The surface this nanobody covered, on a BTB/POZ protein from Glomeromycetes, was built from helices, a stretch of strand and the neighboring loops. It mixed greasy leucines and methionines with aromatic, polar and charged side chains.

The target: MTTQLNLDRENEVMFAREETIILNVGGVKYETYPSTLTAFPDTLLGTMFQERNREMLHPKNGNEYFIDRNGYAFRYILEFYRNGKILWSDRADKNLVAVTREELDQEIDYFQIPVKDIAVTSV

The starting nanobody: QVQLVESGGGLVQAGDSLRLSCAASGRTSGVVIIAWFRQAPGKEREFVAAIIIATLYPYYADSVRGRFTISKDNAKNTVNLRMNSLKSEDTAIYYCAAMLLPSLTSDFGPENFDYWGQGTQVTVSS

A model of the two together, with the target as the first chain:
């Protein structure tokens, strides 16, 4: 019979052990959790960050992973991991670098994101 | 669906350098590792070097470490193997191989690679 103390320790250790990572995508840095990525395990990043694969990745400074891709387009890719869908607009926020649909589609393909339709934000 | 084509093989003398290239075509978006293997007559295919496509991190067999360099050329979309200080024991057919999602492993046994090129001969005379 597992004691309540052991269950509490396992839960506490699990939550306390997940630290963020830095994805340096073409020089644009994104901070997220590995579990955000592994929630979609058949995608490129979801596969890479599986526990069994992390020793192969060799980050800088223990937690920074360089990915030689379009860093501005990557904001939409990371939102897929966070929300389960991509919300793209052909009318970029004036404070953001514009990303064409073609550029985004290339990154969706590269990262193996399972989307068939992309939601377009209304004007 | 991935096609791999090696080039750059040939006959060289011991101590020379040679550069092999692996061009990938088809549905390459799922490729996670490109590796070079080699096979000498009467021997099993052996691992030489690998590169993780997303991070560009390289791996080498002990027999080639410090002499060979694997790299990705983004302009040509090729994975290259620069072979320096060649020895007669480097004589072999060199194969390019691709590992695809959802596989990703540091076990570079040939059985873990999904697609293979036709090979290119490297002969090092003494």
């Amino acid at each position: 019979m597992t004691t309540q103390l052991n269950l509490d320790r396992e839960n506490e250790v699990m939550f306390a052990r997940e630290e963020t990572i830095i994805l340096n995508v073409g020089g644009v840095k994104y901070e997220t959790y590995p579990s955000t990525l592994t929630a979609f395990p058949d995608t490129l990043l979801g596969t890479m960050f599986q526990e069994r694969n992390r020793e192969m990745l060799h980050p800088k400074n223990g937690n920074e992973y360089f990915i030689d891709r379009n860093g501005y387009a990557f904001r939409y890719i990371l939102e897929f991991y966070r929300n389960g869908k991509i919300l793209w607009s052909d009318r970029a926020d004036k404070n953001l670098v514009a990303v064409t649909r073609e550029e985004l589609d290339q990154e969706i393909d590269y990262f193996q994101i399972p989307v068939k339709d992309i939601a377009v934000t209304s004007v | 669906q991935v096609q791999l084509v090696e080039s750059g093989g040939g006959l060289v003398q011991a101590g020379d350098s040679l550069r092999l290239s692996c061009a990938a075509s088809g549905r390459t978006s799922g490729v996670v590792i490109i590796a070079w293997f080699r096979q000498a007559p009467g021997k099993e295919r052996e691992f030489v070097a690998a590169i993780i496509i997303a991070t560009l991190y390289p791996y080498y067999a002990d027999s080639v470490r410090g002499r060979f360099t694997i790299s990705k050329d983004n302009a040509k979309n090729t994975v290259n193997l620069r072979m320096n200080s060649l020895k007669s024991e480097d004589t072999a057919i060199y194969y390019c191989a691709a590992m695809l999602l959802p596989s990703l492993t540091s076990d570079f046994g040939p059985e873990n690679f999904d697609y293979w090129g036709q090979g290119t001969q490297v002969t090092v005379s003494s």

Every structure and outcome here came from computation, not from a lab measurement. Each variant was made from the best design so far, called the parent. Residues are numbered sequentially along each chain, not by an antibody scheme, and all swaps were in the binder.

The first swap, L104S, replaced a CDR3 leucine nestled against the target's T47, M48, N53 and M56. Versus the parent, it was predicted to bind far worse. No reliable pose emerged, probably because serine was too small and polar to cover the two methionines.

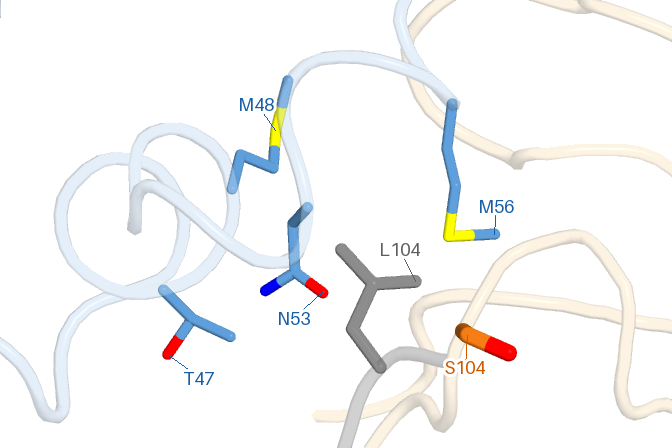
L104S laid onto the parent's pose near target T47, M48, N53 and M56, with the old side chain gray, the new one orange and target residues blue. Each close-up shows one of several predicted models, with close polar atoms joined by dashes; the discussion ignores those that don't recur across predictions.

Y59K changed a CDR2 tyrosine that hydrogen-bonded to target H58. The prediction classed it as affinity-reducing. The lysine only grazed target E55, and although binder S106 gained a hydrogen bond to that glutamate, binder S29 lost contacts. Lysine seemed a poor substitute for the tyrosine's link to the histidine.

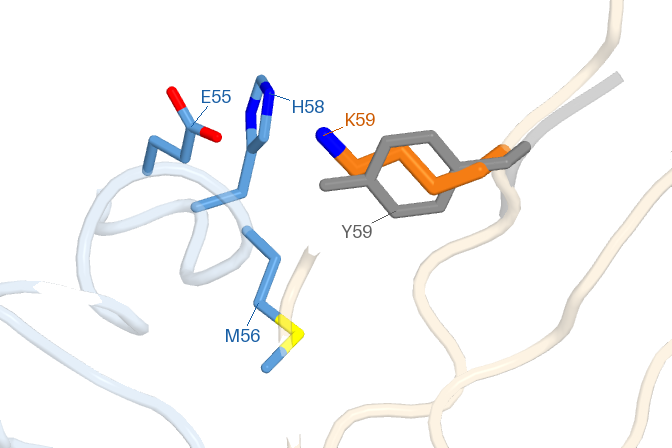
Y59K with target E55, M56 and H58.

In G30S+L104Q+T105V+S106L, the leucine changed along with G30, which brushed target Q112, T105, which brushed target N53 and M56, and S106, which rested on M56. This left a much weaker predicted binder. It could not be placed with confidence; polar glutamine at 104 was a plausible cause, though not an isolated one.

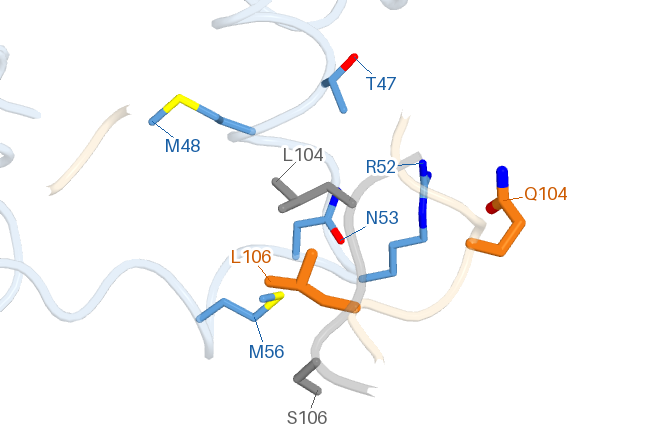
L104Q and S106L laid onto the parent's pose near target T47, M48, R52, N53 and M56.

Y57T+Y59W+L104D+S106R replaced both tyrosines touching target H58 and two CDR3 residues lying on target M56. The variant was expected to bind far less avidly than the parent, and its pose was uncertain. Burying aspartate against methionines would be costly, but any of the swaps may have contributed.

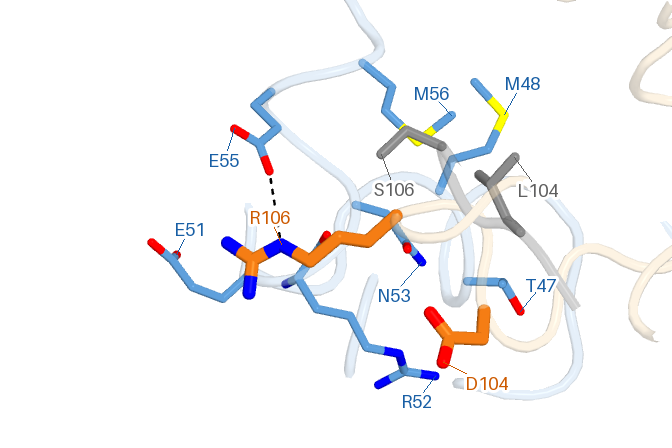
L104D and S106R with target T47, M48, R52, N53, E55 and M56.

A54P+T55K+Y59S+S106L altered A54, which sat against target M48, and T55, which skimmed target M48, L57 and F66, plus the partners of target H58 and M56 at 59 and 106. The computed effect on binding was strongly unfavorable. With no trustworthy pose, the blame could not be assigned.

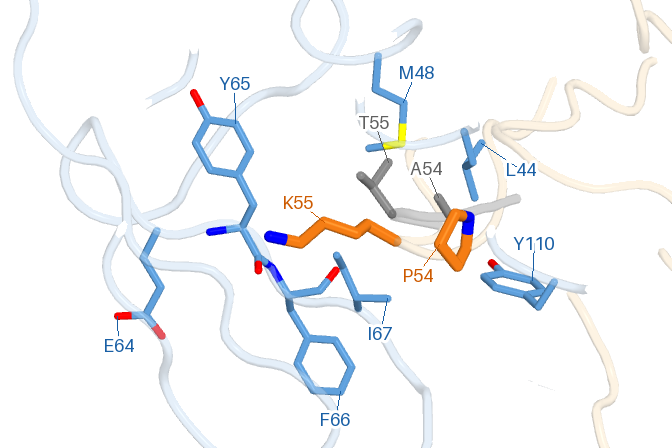
T55K and A54P laid onto the parent's pose near target M48, F66, I67 and Y110.

G30N gave a side chain to the CDR1 glycine that brushed target Q112. Modelled binding was worse than the parent's. The asparagine made equally little contact, while binder R27 gained a salt bridge to target D109 and binder S29 lost its hydrogen bond to Q112. The loop may have preferred glycine's flexibility.

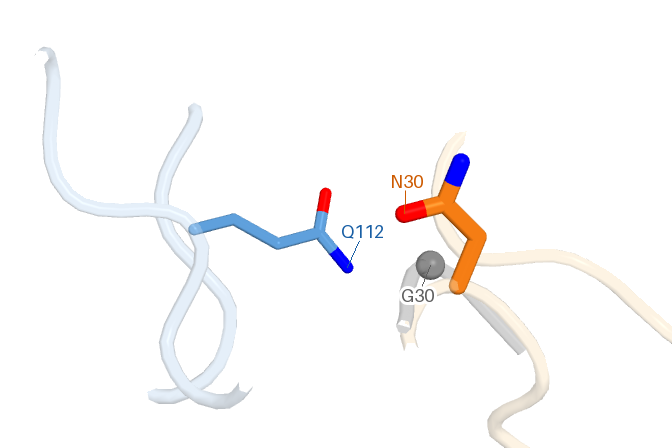
G30N beside target Q112.

I52Y+I53V+Y57H+L101H involved I52 on target M56, I53 at the fringe of target Y110, Y57 on target H58, and CDR3's L101 against target L44, T47 and Q112. It was predicted to reduce affinity sharply. No dependable pose was found, perhaps because histidine suited the leucine's site poorly or tyrosine crowded position 52.

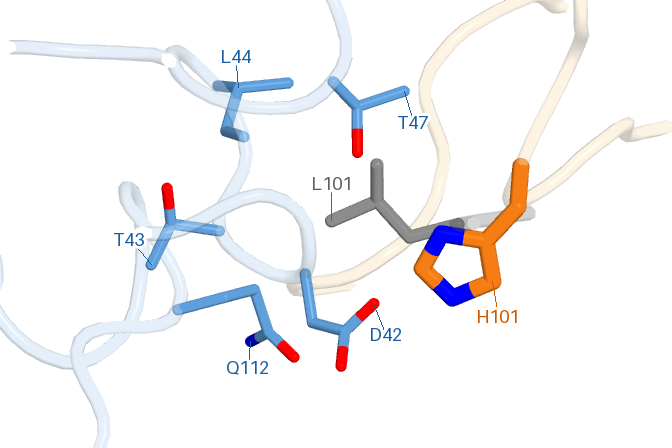
L101H laid onto the parent's pose near target T43, L44, T47 and Q112.

Y57T, on its own, removed the CDR2 ring that leaned on target H58. It left the nanobody a weaker predicted binder. Threonine still touched H58 and added a hydrogen bond to the backbone of target L57, but binder S29 lost contacts. A broad ring probably covered the histidine better.

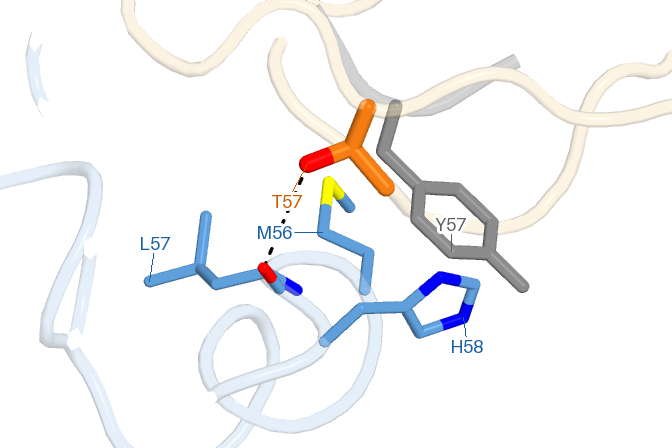
Y57T with target M56, L57 and H58.

G30I+A54T+Y57T+L104F changed the residues facing the target's Q112, M48, H58 and methionine pair, respectively. This variant was expected to bind less avidly than the parent. F104 kept the leucine's partners and T54 added hydrogen bonds to target D68 and Y110, while binder S29 and Y59 lost theirs to target Q112 and H58. Y57T, already costly alone, may have explained the decline.

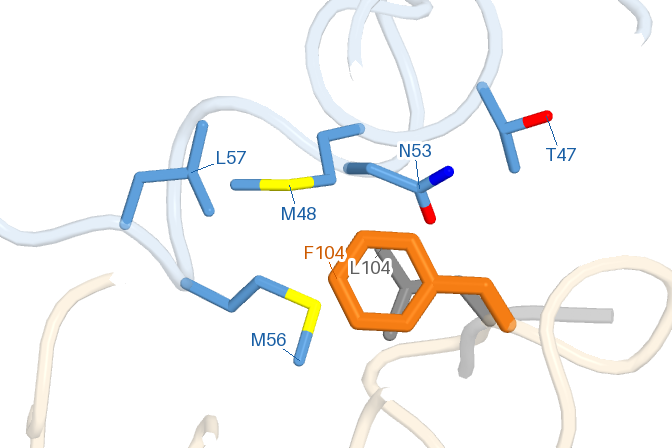
L104F with target T47, M48, N53, M56 and L57.

L104H put a histidine where leucine met target T47, M48, N53 and M56. Its computed effect was strongly unfavorable, with no credible pose. Histidine has bulk but is polar, which suggested that this site needed hydrophobic surface as well as size.

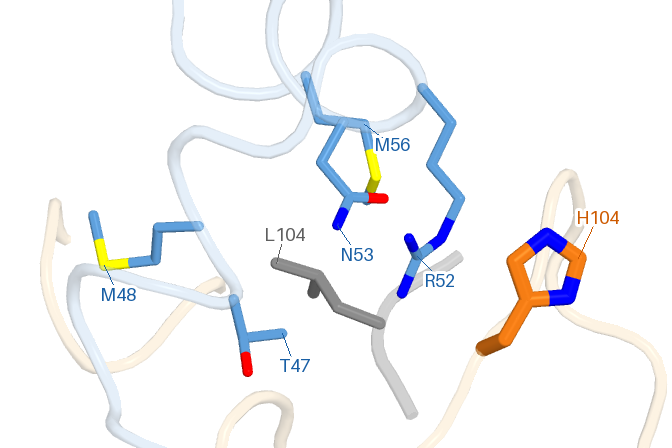
L104H laid onto the parent's pose near target T47, M48, N53 and M56.

S106P replaced the CDR3 serine resting on target M56. Versus the parent, it was predicted to bind better. Proline spread across target R52, E55 and M56, and binder F108 also reached M56, though S29 lost its hydrogen bond to target Q112. The ring likely added nonpolar contact and steadied the loop. This variant became the parent.

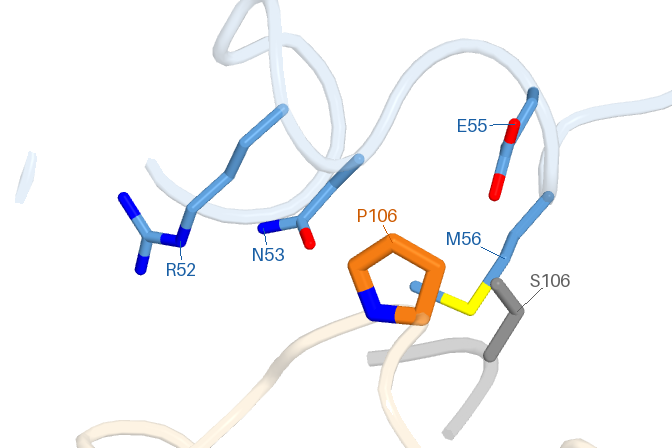
S106P with target R52, N53, E55 and M56.

S29R+G30S+Y57L+Y59I changed S29, now only grazing target D109 and Q112, its neighbor G30, and both tyrosines at target H58. The prediction classed it as severely affinity-reducing. The pose was unreliable, and stripping both rings from around the histidine was one possible reason.

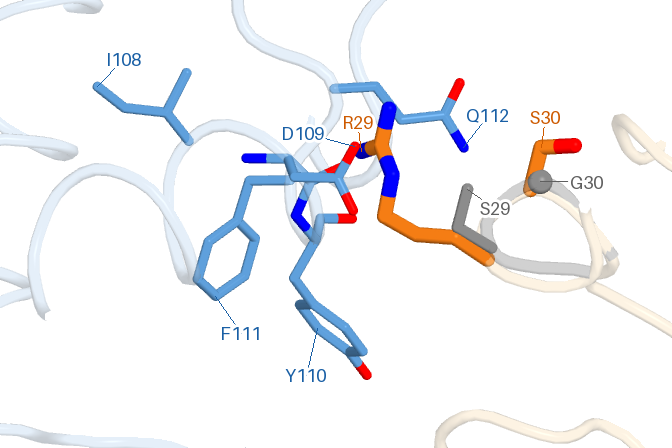
S29R and G30S laid onto the parent's pose near target D109, Y110 and Q112.

I52L reshaped a CDR2 side chain that, in this parent, lightly touched target M56. It left about as good a predicted binder. Leucine skimmed target M56 and L57, and binder Y59 moved its hydrogen bond from target H58 to the M56 backbone. The site apparently tolerated a similar aliphatic residue, and the parent stayed unchanged.

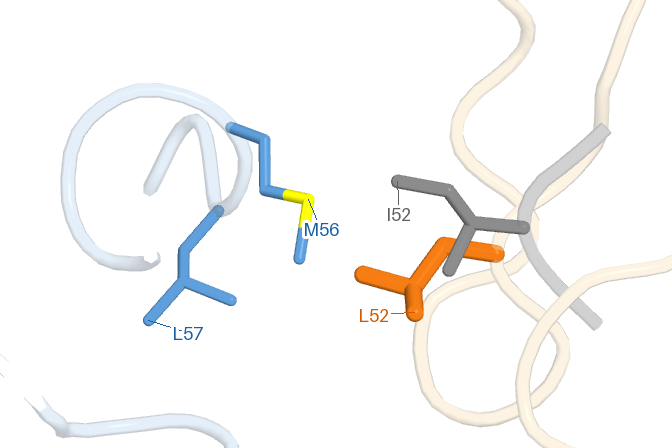
I52L with target M56 and L57.

L104Y replaced the leucine on target T47, M48, N53 and M56, whose backbone now also hydrogen-bonded to target R52. The variant was expected to bind about as avidly as the parent and was not kept. Tyrosine held T47, M48 and M56 but lost N53 and R52. Its large ring presumably supplied hydrophobic surface that histidine could not.

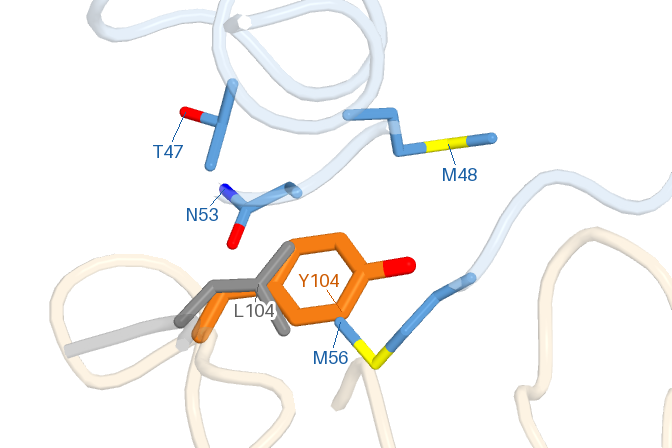
L104Y with target T47, M48, N53 and M56.

I53D put a charge at a CDR2 position that had no consistent target contact. The computed effect on binding was favorable. Aspartate hydrogen-bonded to target Y110, the backbone of binder A54 bonded to target D68 and Y110, and binder V32 settled on target L44. An acceptor for the tyrosine's hydroxyl probably helped seat the loop. The swap was carried forward.

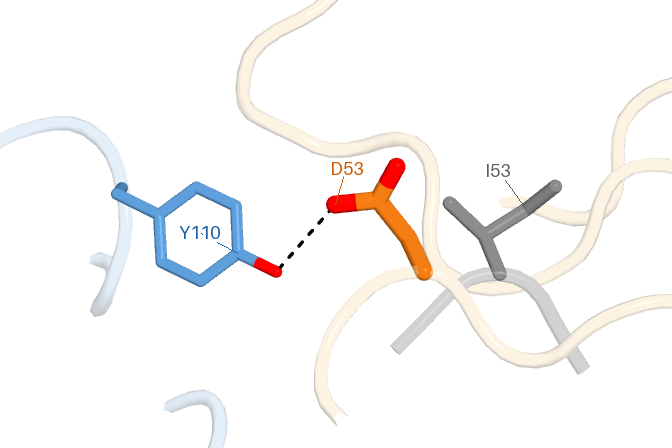
I53D beside target Y110.

D107R reversed the charge of a CDR3 residue that also lacked a steady target partner. It was predicted to bind far worse than the parent, with no convincing pose. Interface contacts did not explain this; the aspartate may have supported the loop's shape.

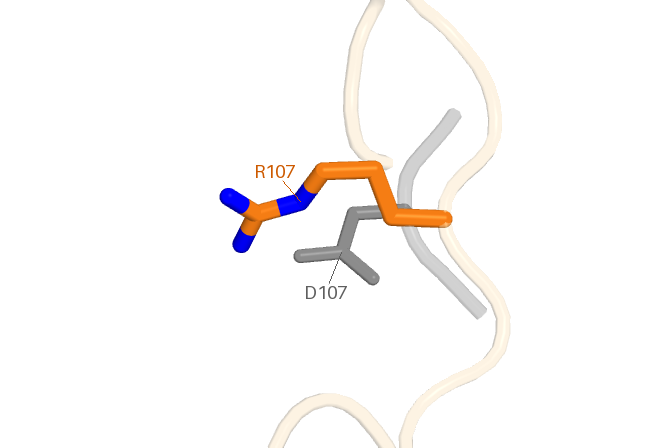
D107R laid onto the parent's pose, with no target residue close enough to draw.

V31I+I52V+A54P+Y57F changed V31, which had no stable contact, I52 on target M56, Y57 on target H58, and A54, which touched target M48 and Y110 and made those backbone hydrogen bonds. The prediction classed the set as affinity-enhancing. I31 stayed clear of the target, while V52 and F57 kept their predecessors' partners. P54 gave up the hydrogen bonds but lay against target M48, I67 and Y110. Binder D53 also pressed against Y110, and binder L56 lost contact with target D68. A snugger, stiffer CDR2 may have helped, though no single swap could be credited. All four entered the parent.

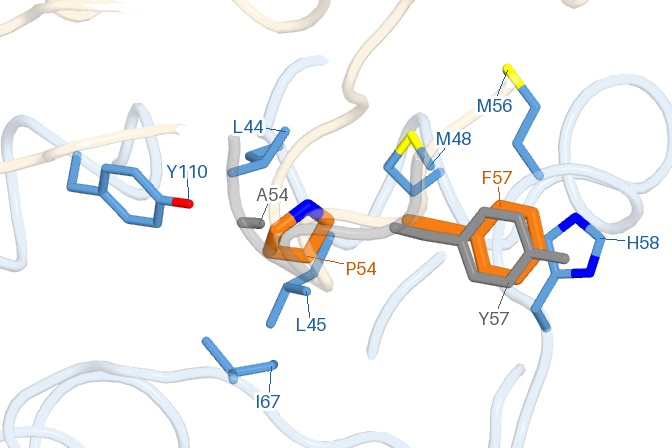
A54P and Y57F with target M48, M56, H58, I67 and Y110.

L101V shortened the CDR3 leucine that now spanned target T43, L44, T47 and Q112. It left a much weaker predicted binder. Valine reached only T43 and L44, and binder V52 and D53 lost their holds on target M56 and Y110. Leucine's length seemed to matter for seating the wider interface.

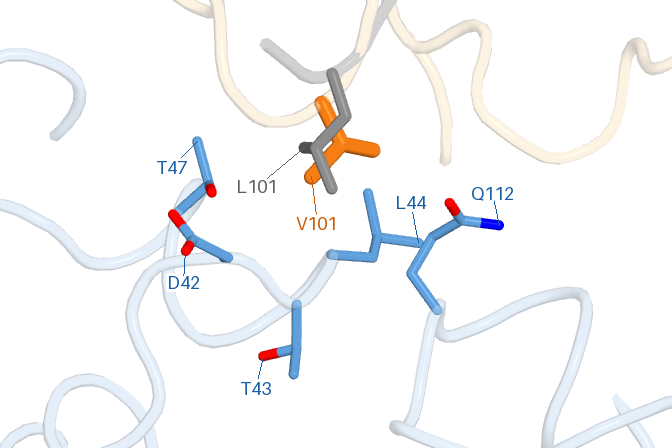
L101V with target T43, L44, T47 and Q112.

The best design overall carried V31I+I52V+I53D+A54P+Y57F+S106P. It was predicted to bind far better than the starting nanobody, through a confidently modelled interface.

Its sequence: QVQLVESGGGLVQAGDSLRLSCAASGRTSGIVIIAWFRQAPGKEREFVAAIVDPTLFPYYADSVRGRFTISKDNAKNTVNLRMNSLKSEDTAIYYCAAMLLPSLTPDFGPENFDYWGQGTQVTVSS

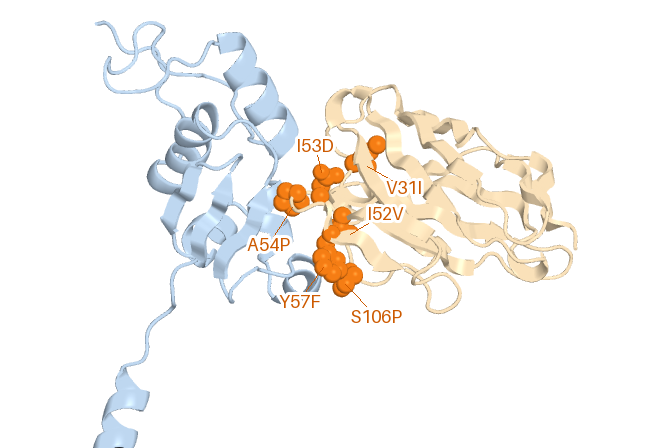
The final complex, with the target pale blue, the binder pale orange and the side chains that differ from the start as orange spheres.

Against this target, the predictions favored a hydrophobic CDR3: leucine at 101 reaching across target T43, L44, T47 and Q112, leucine or tyrosine at 104 over target M48 and M56, and proline at 106 against target R52, E55 and M56. In CDR2 they favored a modest aliphatic residue at 52, aspartate at 53 to bond with target Y110, and an aromatic ring at 57 with tyrosine at 59 around target H58. Proline at 54 fitted against target M48, I67 and Y110, though its support came only from a combined variant. In CDR1, S29 met target D109 and Q112, and V32 met target L44.

The predictions argued against serine, histidine and probably other strongly polar residues at 104, a shorter side chain at 101, threonine at 57 and lysine at 59. They also disfavored asparagine at 30 and arginine at 107, so a position with little target contact was not necessarily free to change.